# A nanobody against a HicB family antitoxin

The target is a HicB family antitoxin from a type II toxin-antitoxin system of Actinomycetes, possibly just one domain of the protein.

Target sequence: MAKHRLSVVTYREDDGRYVAQCLEADISSFGGTRAEAEEMITEALELYLEDEPVPAPVSDAAVGTVEVEVADG

The site combines a strand, I27 to G31, with a helical face bearing M40, A44, L47 and Y48. The acidic E50, D51 and E52 lie at one end, D15 and R17 at the other. All structures and binding outcomes here are computed predictions, and none has been measured.

The binder is a 123-residue nanobody, numbered sequentially along its chain.

Starting design: QVQLVESGGGLVQAGGSLRLSCTASGRTISKYNMAWFRQAPGKERDRVSAISSDGGSTWYHDSVKGRFTISRDNAKNTVYLQMNSLKPEDTAVYYCAAFVGKVDSDYIAHIYWGQGTQVTVSS

Structure prediction before any mutation:
Amino acid sequence: MAKHRLSVVTYREDDGRYVAQCLEADISSFGGTRAEAEEMITEALELYLEDEPVPAPVSDAAVGTVEVEVADG
Amino acid sequence: QVQLVESGGGLVQAGGSLRLSCTASGRTISKYNMAWFRQAPGKERDRVSAISSDGGSTWYHDSVKGRFTISRDNAKNTVYLQMNSLKPEDTAVYYCAAFVGKVDSDYIAHIYWGQGTQVTVSS
Repeated sequence: MAKHRLSVVTYREDDGRYVAQCLEADISSFGGTRAEAEEMITEALELYLEDEPVPAPVSDAAVGTVEVEVADG
Repeated sequence: QVQLVESGGGLVQAGGSLRLSCTASGRTISKYNMAWFRQAPGKERDRVSAISSDGGSTWYHDSVKGRFTISRDNAKNTVYLQMNSLKPEDTAVYYCAAFVGKVDSDYIAHIYWGQGTQVTVSS
């Protein structure tokens, strides 16, 4: 089995769950801790990649913020 | 690649029944747990019911217990949601999803989503 590195962003939602989101595939997971979310997305990605091609990894991923303006409805 | 397609939605009077189907194409769904979610306008998508890959365990949200029944037929690559005694608050777009994790846990990972089918319950 070949090992592949995929990019995952983790964050905490308002309901207290940790989310892990893969950048290369539209798969996310939830856990009670960050480690649990990472473990769960790892299992999901391994299962997903049994049936799908391994995507090209993104490089130099970063997380930041931007300020946006929206029309008042 | 697996594609999930929901059907069976529509307009129904309160107290009525509908049966939703979710059929997978591409590959079998027998290795996945399956769930139904719903999203009403202005609300988050909520899990309604789930069933384990072998059909041995099920889970229902309290708001639908006794009224909704989830089932699966792995030979037909299909998951069903039988909805009885429908109420206006059941109005939503219903989504089928394939996931891993425990059937009765919020700590899960979703792998595939359907595009949804509209259910409208009139009073």

Its CDR3 pairs with the target strand, backbone to backbone, while CDR1 faces the acidic end. Each mutant is made from the current lead, initially this design, and compared with it.

## The helical face and its acidic end

I111L probably makes a worse binder. In CDR3, I111 packs against target A44, L47 and Y48, and with leucine no reliable pose emerges. Moving the side chain's branch point may upset the fit in this background.

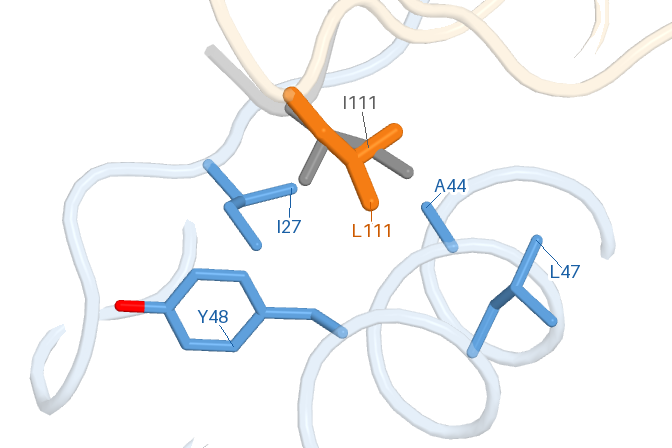
I111L beside target I27, A44, L47 and Y48, with the old side chain gray, the new one orange and target residues blue. Here and below, any dashes link polar atoms that lie close in one sampled model; a bond that most other predictions lack is treated as absent in the text.

Under R27N, in CDR1, predicted binding is better. Asparagine keeps the hydrogen bond to the backbone of target D51 but gives up arginine's packing and salt bridge there. Binder Y32 also loses its bond to D51, while binder K31 gains one to the target's L47 backbone and binder I111 reaches target I27. The benefit may come from this resettling. The mutant becomes the lead.

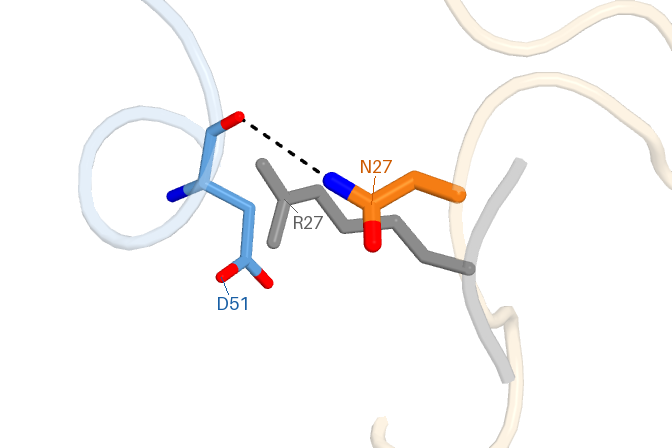
R27N beside target D51.

## CDR3 along the target strand

With D106Q+A109V, the binder is predicted to hold the target far less firmly, and it has no dependable pose. Binder D106 only grazed target R17 and F30, whereas A109 sat against target S29 and M40. Valine may crowd that spot, though the two mutations cannot be separated.

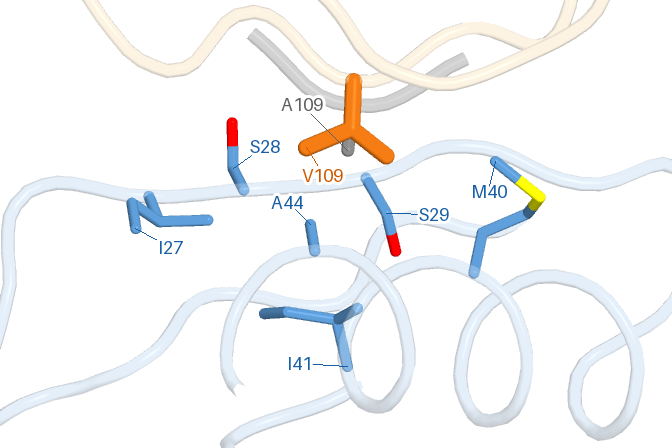
A109V among target S28, S29, M40 and A44.

It would seem that N27R+A109S+I111D leaves predicted affinity far lower. The complex cannot be modelled with confidence. My suspect is aspartate, which puts a charge where binder I111 met the nonpolar surface of target I27, A44 and Y48.

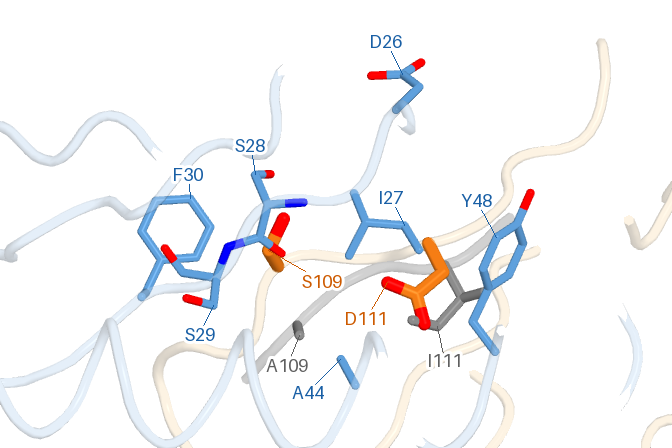
A109S and I111D laid onto the lead's pose, near target I27, S29, A44 and Y48.

The binder with Y32F+Y107A is a weaker predicted hit than the current lead. In CDR1, F32 still packs on target L47. In CDR3, alanine gives up the tyrosine's packing across target R17, F30, G31 and G32, and touches E36 instead. Losing that broad cover is the likelier cost, although binder N27 also loses its bond to target D51.

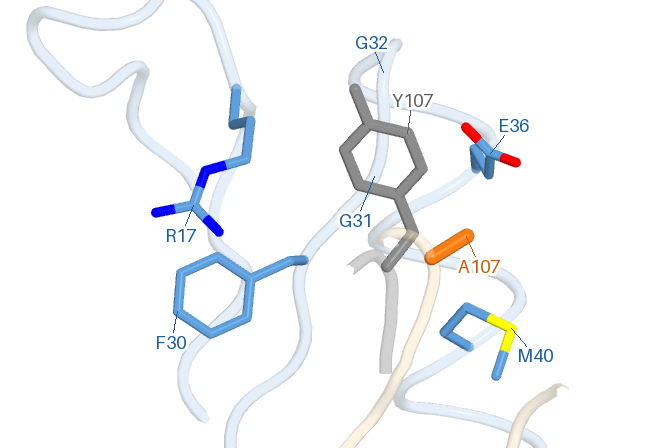
Y107A with target R17, F30, G31, G32 and E36.

Y32R+Y107H+I108L probably makes a far worse binder, with no trustworthy pose. It replaces both tyrosines with more polar residues and alters position 108, whose backbone bonds to target F30. Any of the three could contribute.

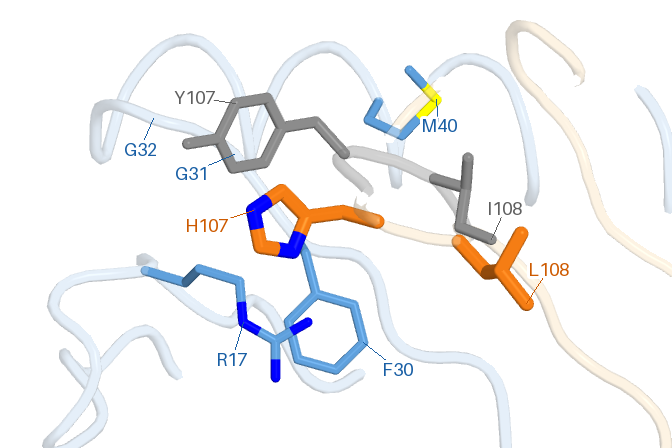
Y107H and I108L laid onto the lead's pose, near target R17, F30, G31 and G32.

Under D106S, predicted binding is essentially unaffected, and the lead stays. Serine makes a backbone hydrogen bond to target R17, which aspartate merely brushed. The acidic side chain appears dispensable.

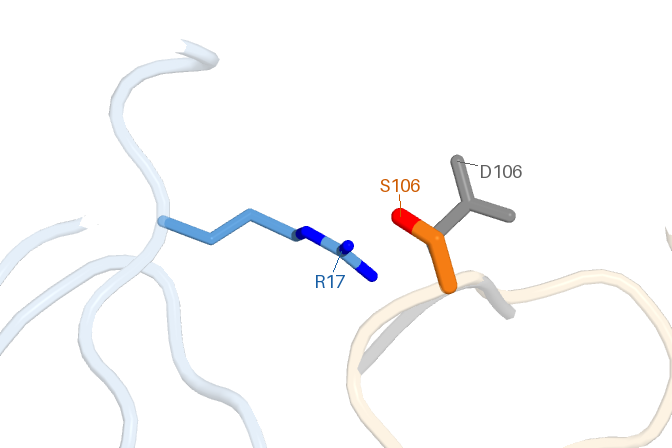
D106S beside target R17.

With N27R+H110K, the binder is predicted to hold the target less firmly. Arginine keeps the bond to target D51, packs on it and forms a salt bridge with target E52. Lysine preserves the backbone pairing with target S28. These contacts do not explain the decline, though it agrees with the earlier preference for N27.

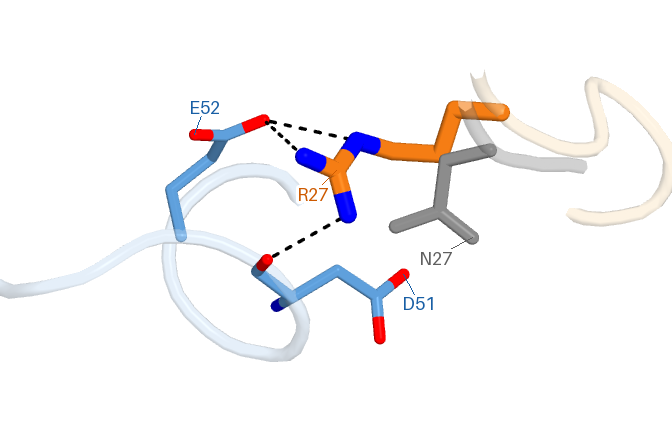
N27R with target D51 and E52.

It would seem that S57Y+A109I+H110A leaves predicted affinity far lower, without a credible pose. S57, in CDR2, had no steady target contact, so I would look to CDR3. Isoleucine adds bulk against target S29 and M40, while alanine removes the ring beside target F30.

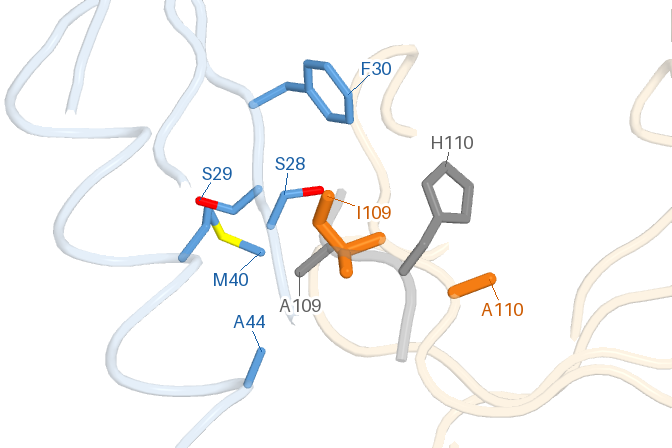
A109I and H110A near target S28, S29, F30 and M40.

The binder with K102P+A109S is a stronger predicted hit and becomes the lead. Serine stays small and adds a hydrogen bond to target S29, although alanine's packing on M40 goes. Position 102 makes no steady contact before or after, but proline may stiffen CDR3, so the credit is uncertain. Binder D106 gains a backbone bond to target R17, and binder V100 leaves target A44.

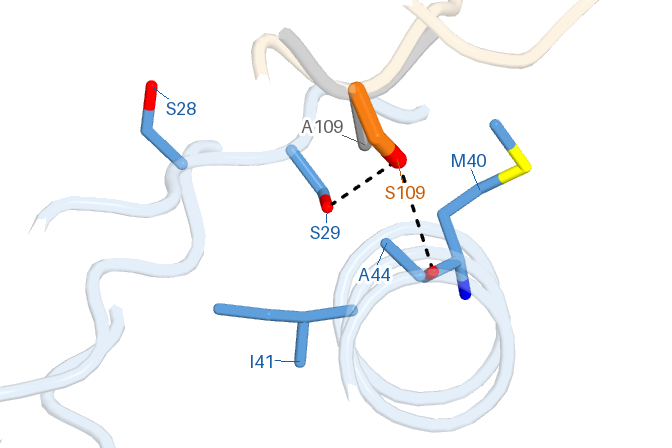
A109S among target S28, S29, M40 and A44.

N27Y+S109F probably makes a far worse binder, and the pose becomes unreliable. Both residues that it replaces made hydrogen bonds, to target D51 and S29 respectively. Phenylalanine has no hydroxyl and, like valine and isoleucine, may be too large at 109.

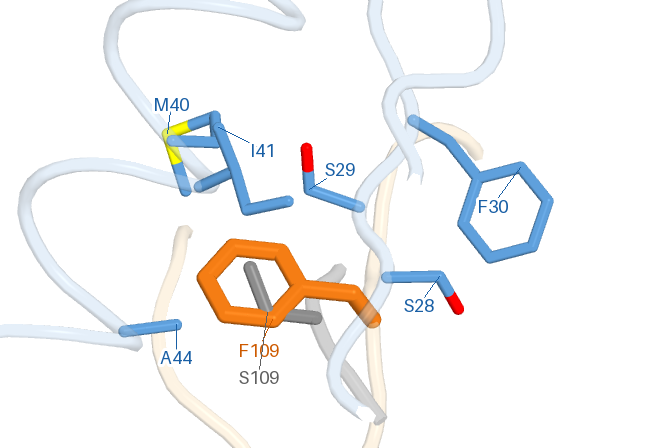
S109F among target S29, F30, M40 and A44.

## The D15 loop and the F30 ring

Under D106R+H110I, predicted binding is better, and both mutations are carried forward. R106 keeps the backbone bond to target R17, packs against it, and reaches target D15 with a salt bridge and a hydrogen bond to its backbone. These gains plausibly outweigh having two arginines close together. I110, like histidine, pairs with target S28 and packs on F30. Meanwhile binder K31 lets go of target L47, and binder I111 of target I27.

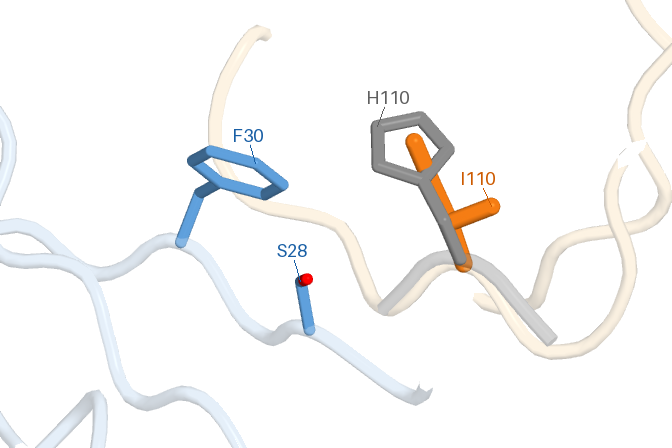
H110I with target S28 and F30.

With Y107G+S109G+I110M, the binder is predicted to hold the target far less firmly. Methionine maintains the contacts with target S28 and F30, but the glycines only skim the surface. The tyrosine's packing and the serine's hydrogen bond disappear, as do binder R106's links to target D15. Two glycines may also loosen the loop, and new framework contacts evidently do not compensate.

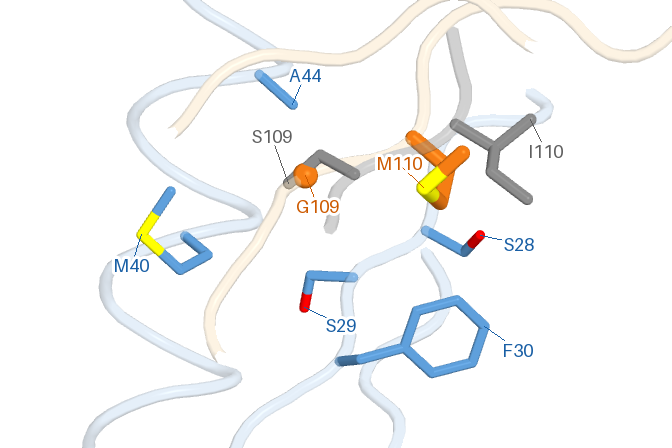
I110M and S109G near target S28, S29, F30 and M40.

It would seem that N27R+I108Y+I111L leaves predicted affinity higher, making this the lead. Y108 retains the backbone pairing with target F30, packs on its ring and hydrogen-bonds to target R17. R27 restores the bond to target D51, from which asparagine had drifted. L111 packs on target L47 and Y48, leaving A44. Since R27 and L111 each fared worse before, tyrosine is the tempting explanation, but the background has changed too.

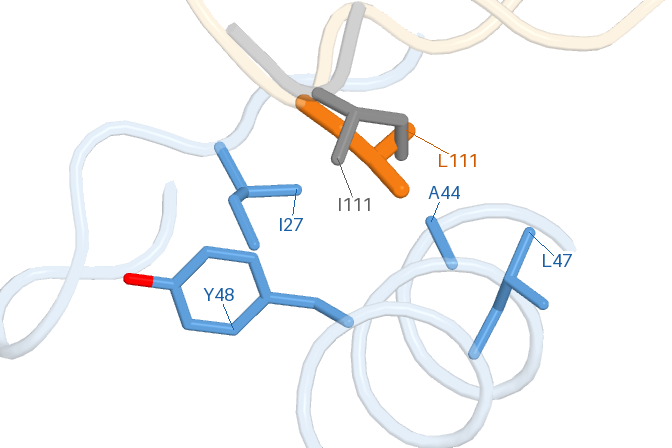
I111L beside target I27, A44, L47 and Y48.

The binder with K31R+R106D+Y108W is a far weaker predicted hit, with no convincing pose. Aspartate puts a negative charge where arginine paired with target D15. Tryptophan is bulkier than tyrosine and lacks its hydroxyl, so it may fit poorly against target R17 and F30.

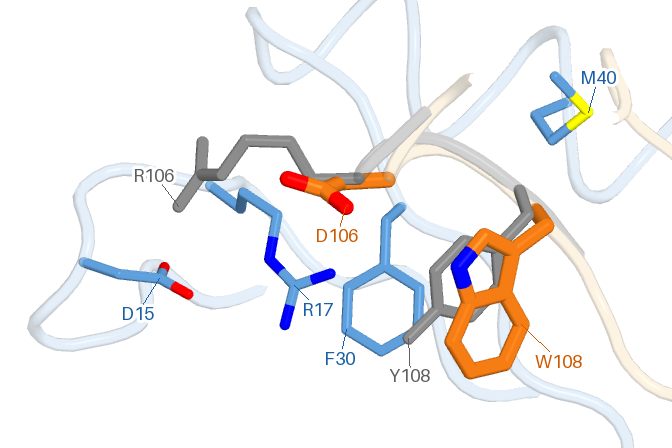
Y108W and R106D near target D15, R17 and F30.

R106D+Y108I+I110P probably makes a far worse binder, again without a reliable pose. The two reversions remove side chains that engaged target D15, R17 and F30. Proline has no backbone NH, so it is likely to disrupt the pairing with target S28.

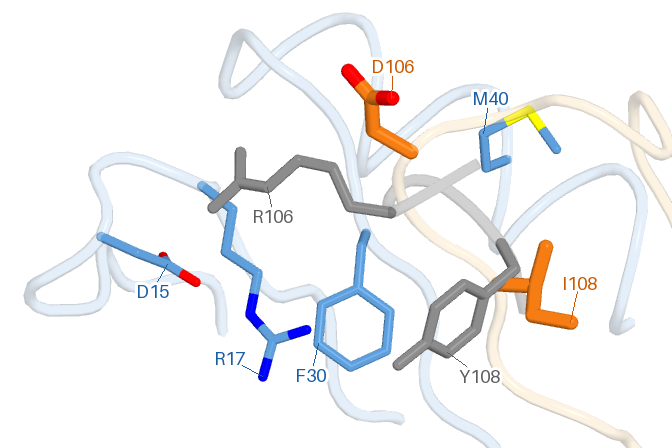
Y108I and R106D near target D15, R17 and F30.

## Back along the helix

Under K31R alone, predicted binding is about the same, and the lead keeps its lysine. Either residue forms salt bridges with target E50 and D51, suggesting that the charge matters more than the shape. The earlier loss with K31R+R106D+Y108W therefore probably arose in CDR3.

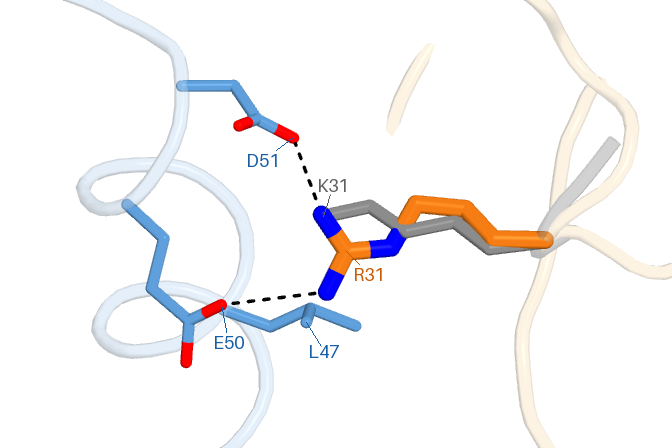
K31R with target E50 and D51.

With R106D+Y108I+L111M, the binder is predicted to hold the target less firmly. Methionine adds target I27 and A44 to leucine's contacts, but positions 106 and 108 keep only their backbone bonds, and binder Y112 stops packing on target E52. Wider packing on the helix apparently cannot offset these losses. The same reversions fared much worse alongside I110P, which adds to the suspicion of that proline.

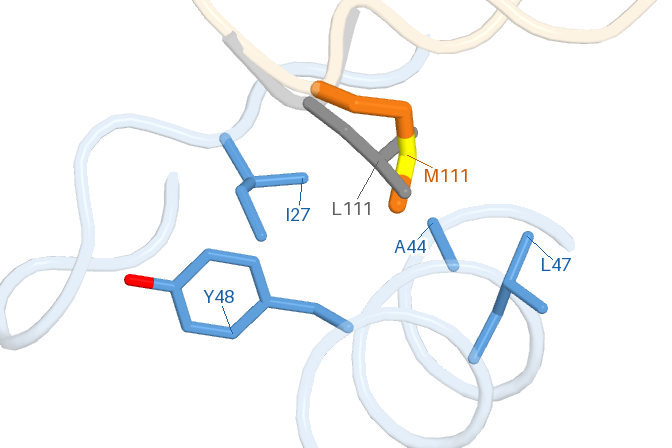
L111M beside target I27, A44, L47 and Y48.

## What this target wants

The best design is the lead produced by N27R+I108Y+I111L. It differs from the start by K102P+D106R+I108Y+A109S+H110I+I111L, has a confidently modelled interface and is predicted to bind far better.

Final design: QVQLVESGGGLVQAGGSLRLSCTASGRTISKYNMAWFRQAPGKERDRVSAISSDGGSTWYHDSVKGRFTISRDNAKNTVYLQMNSLKPEDTAVYYCAAFVGPVDSRYYSILYWGQGTQVTVSS

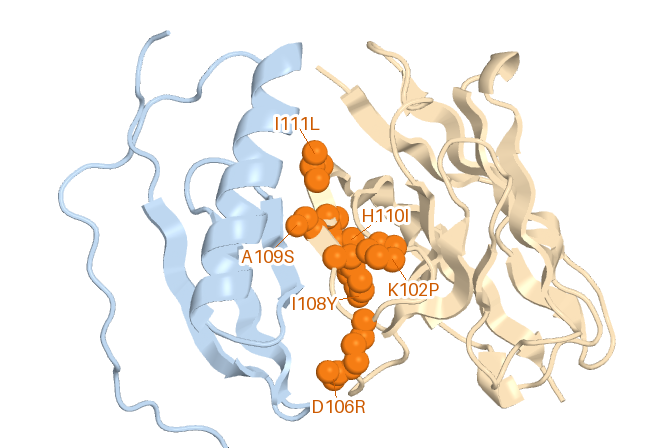
The whole final complex, target pale blue and binder pale orange, with side chains that differ from the start as orange spheres.

The predictions favor a CDR3 whose backbone pairs with target F30 and S28 through binder positions 108 and 110. Around that pairing, they favor arginine at 106 for target D15, tyrosines at 107 and 108 around target R17 and F30, a small residue at 109, ideally serine for target S29, and isoleucine at 110. Binder position 111 suits a hydrophobic side chain against the helix, with the choice depending on context, and binder Y112 holds target Y48 and E52.

In CDR1, they favor a positive charge at 31 for target E50 and D51, Y32 against target L47, and arginine or asparagine at 27 to bond with the target's D51 backbone.

They argue against shrinking binder Y107, adding bulk at 109, and placing proline at 110 or a charge at 111. These warnings come from combined mutations, so each remains an inference.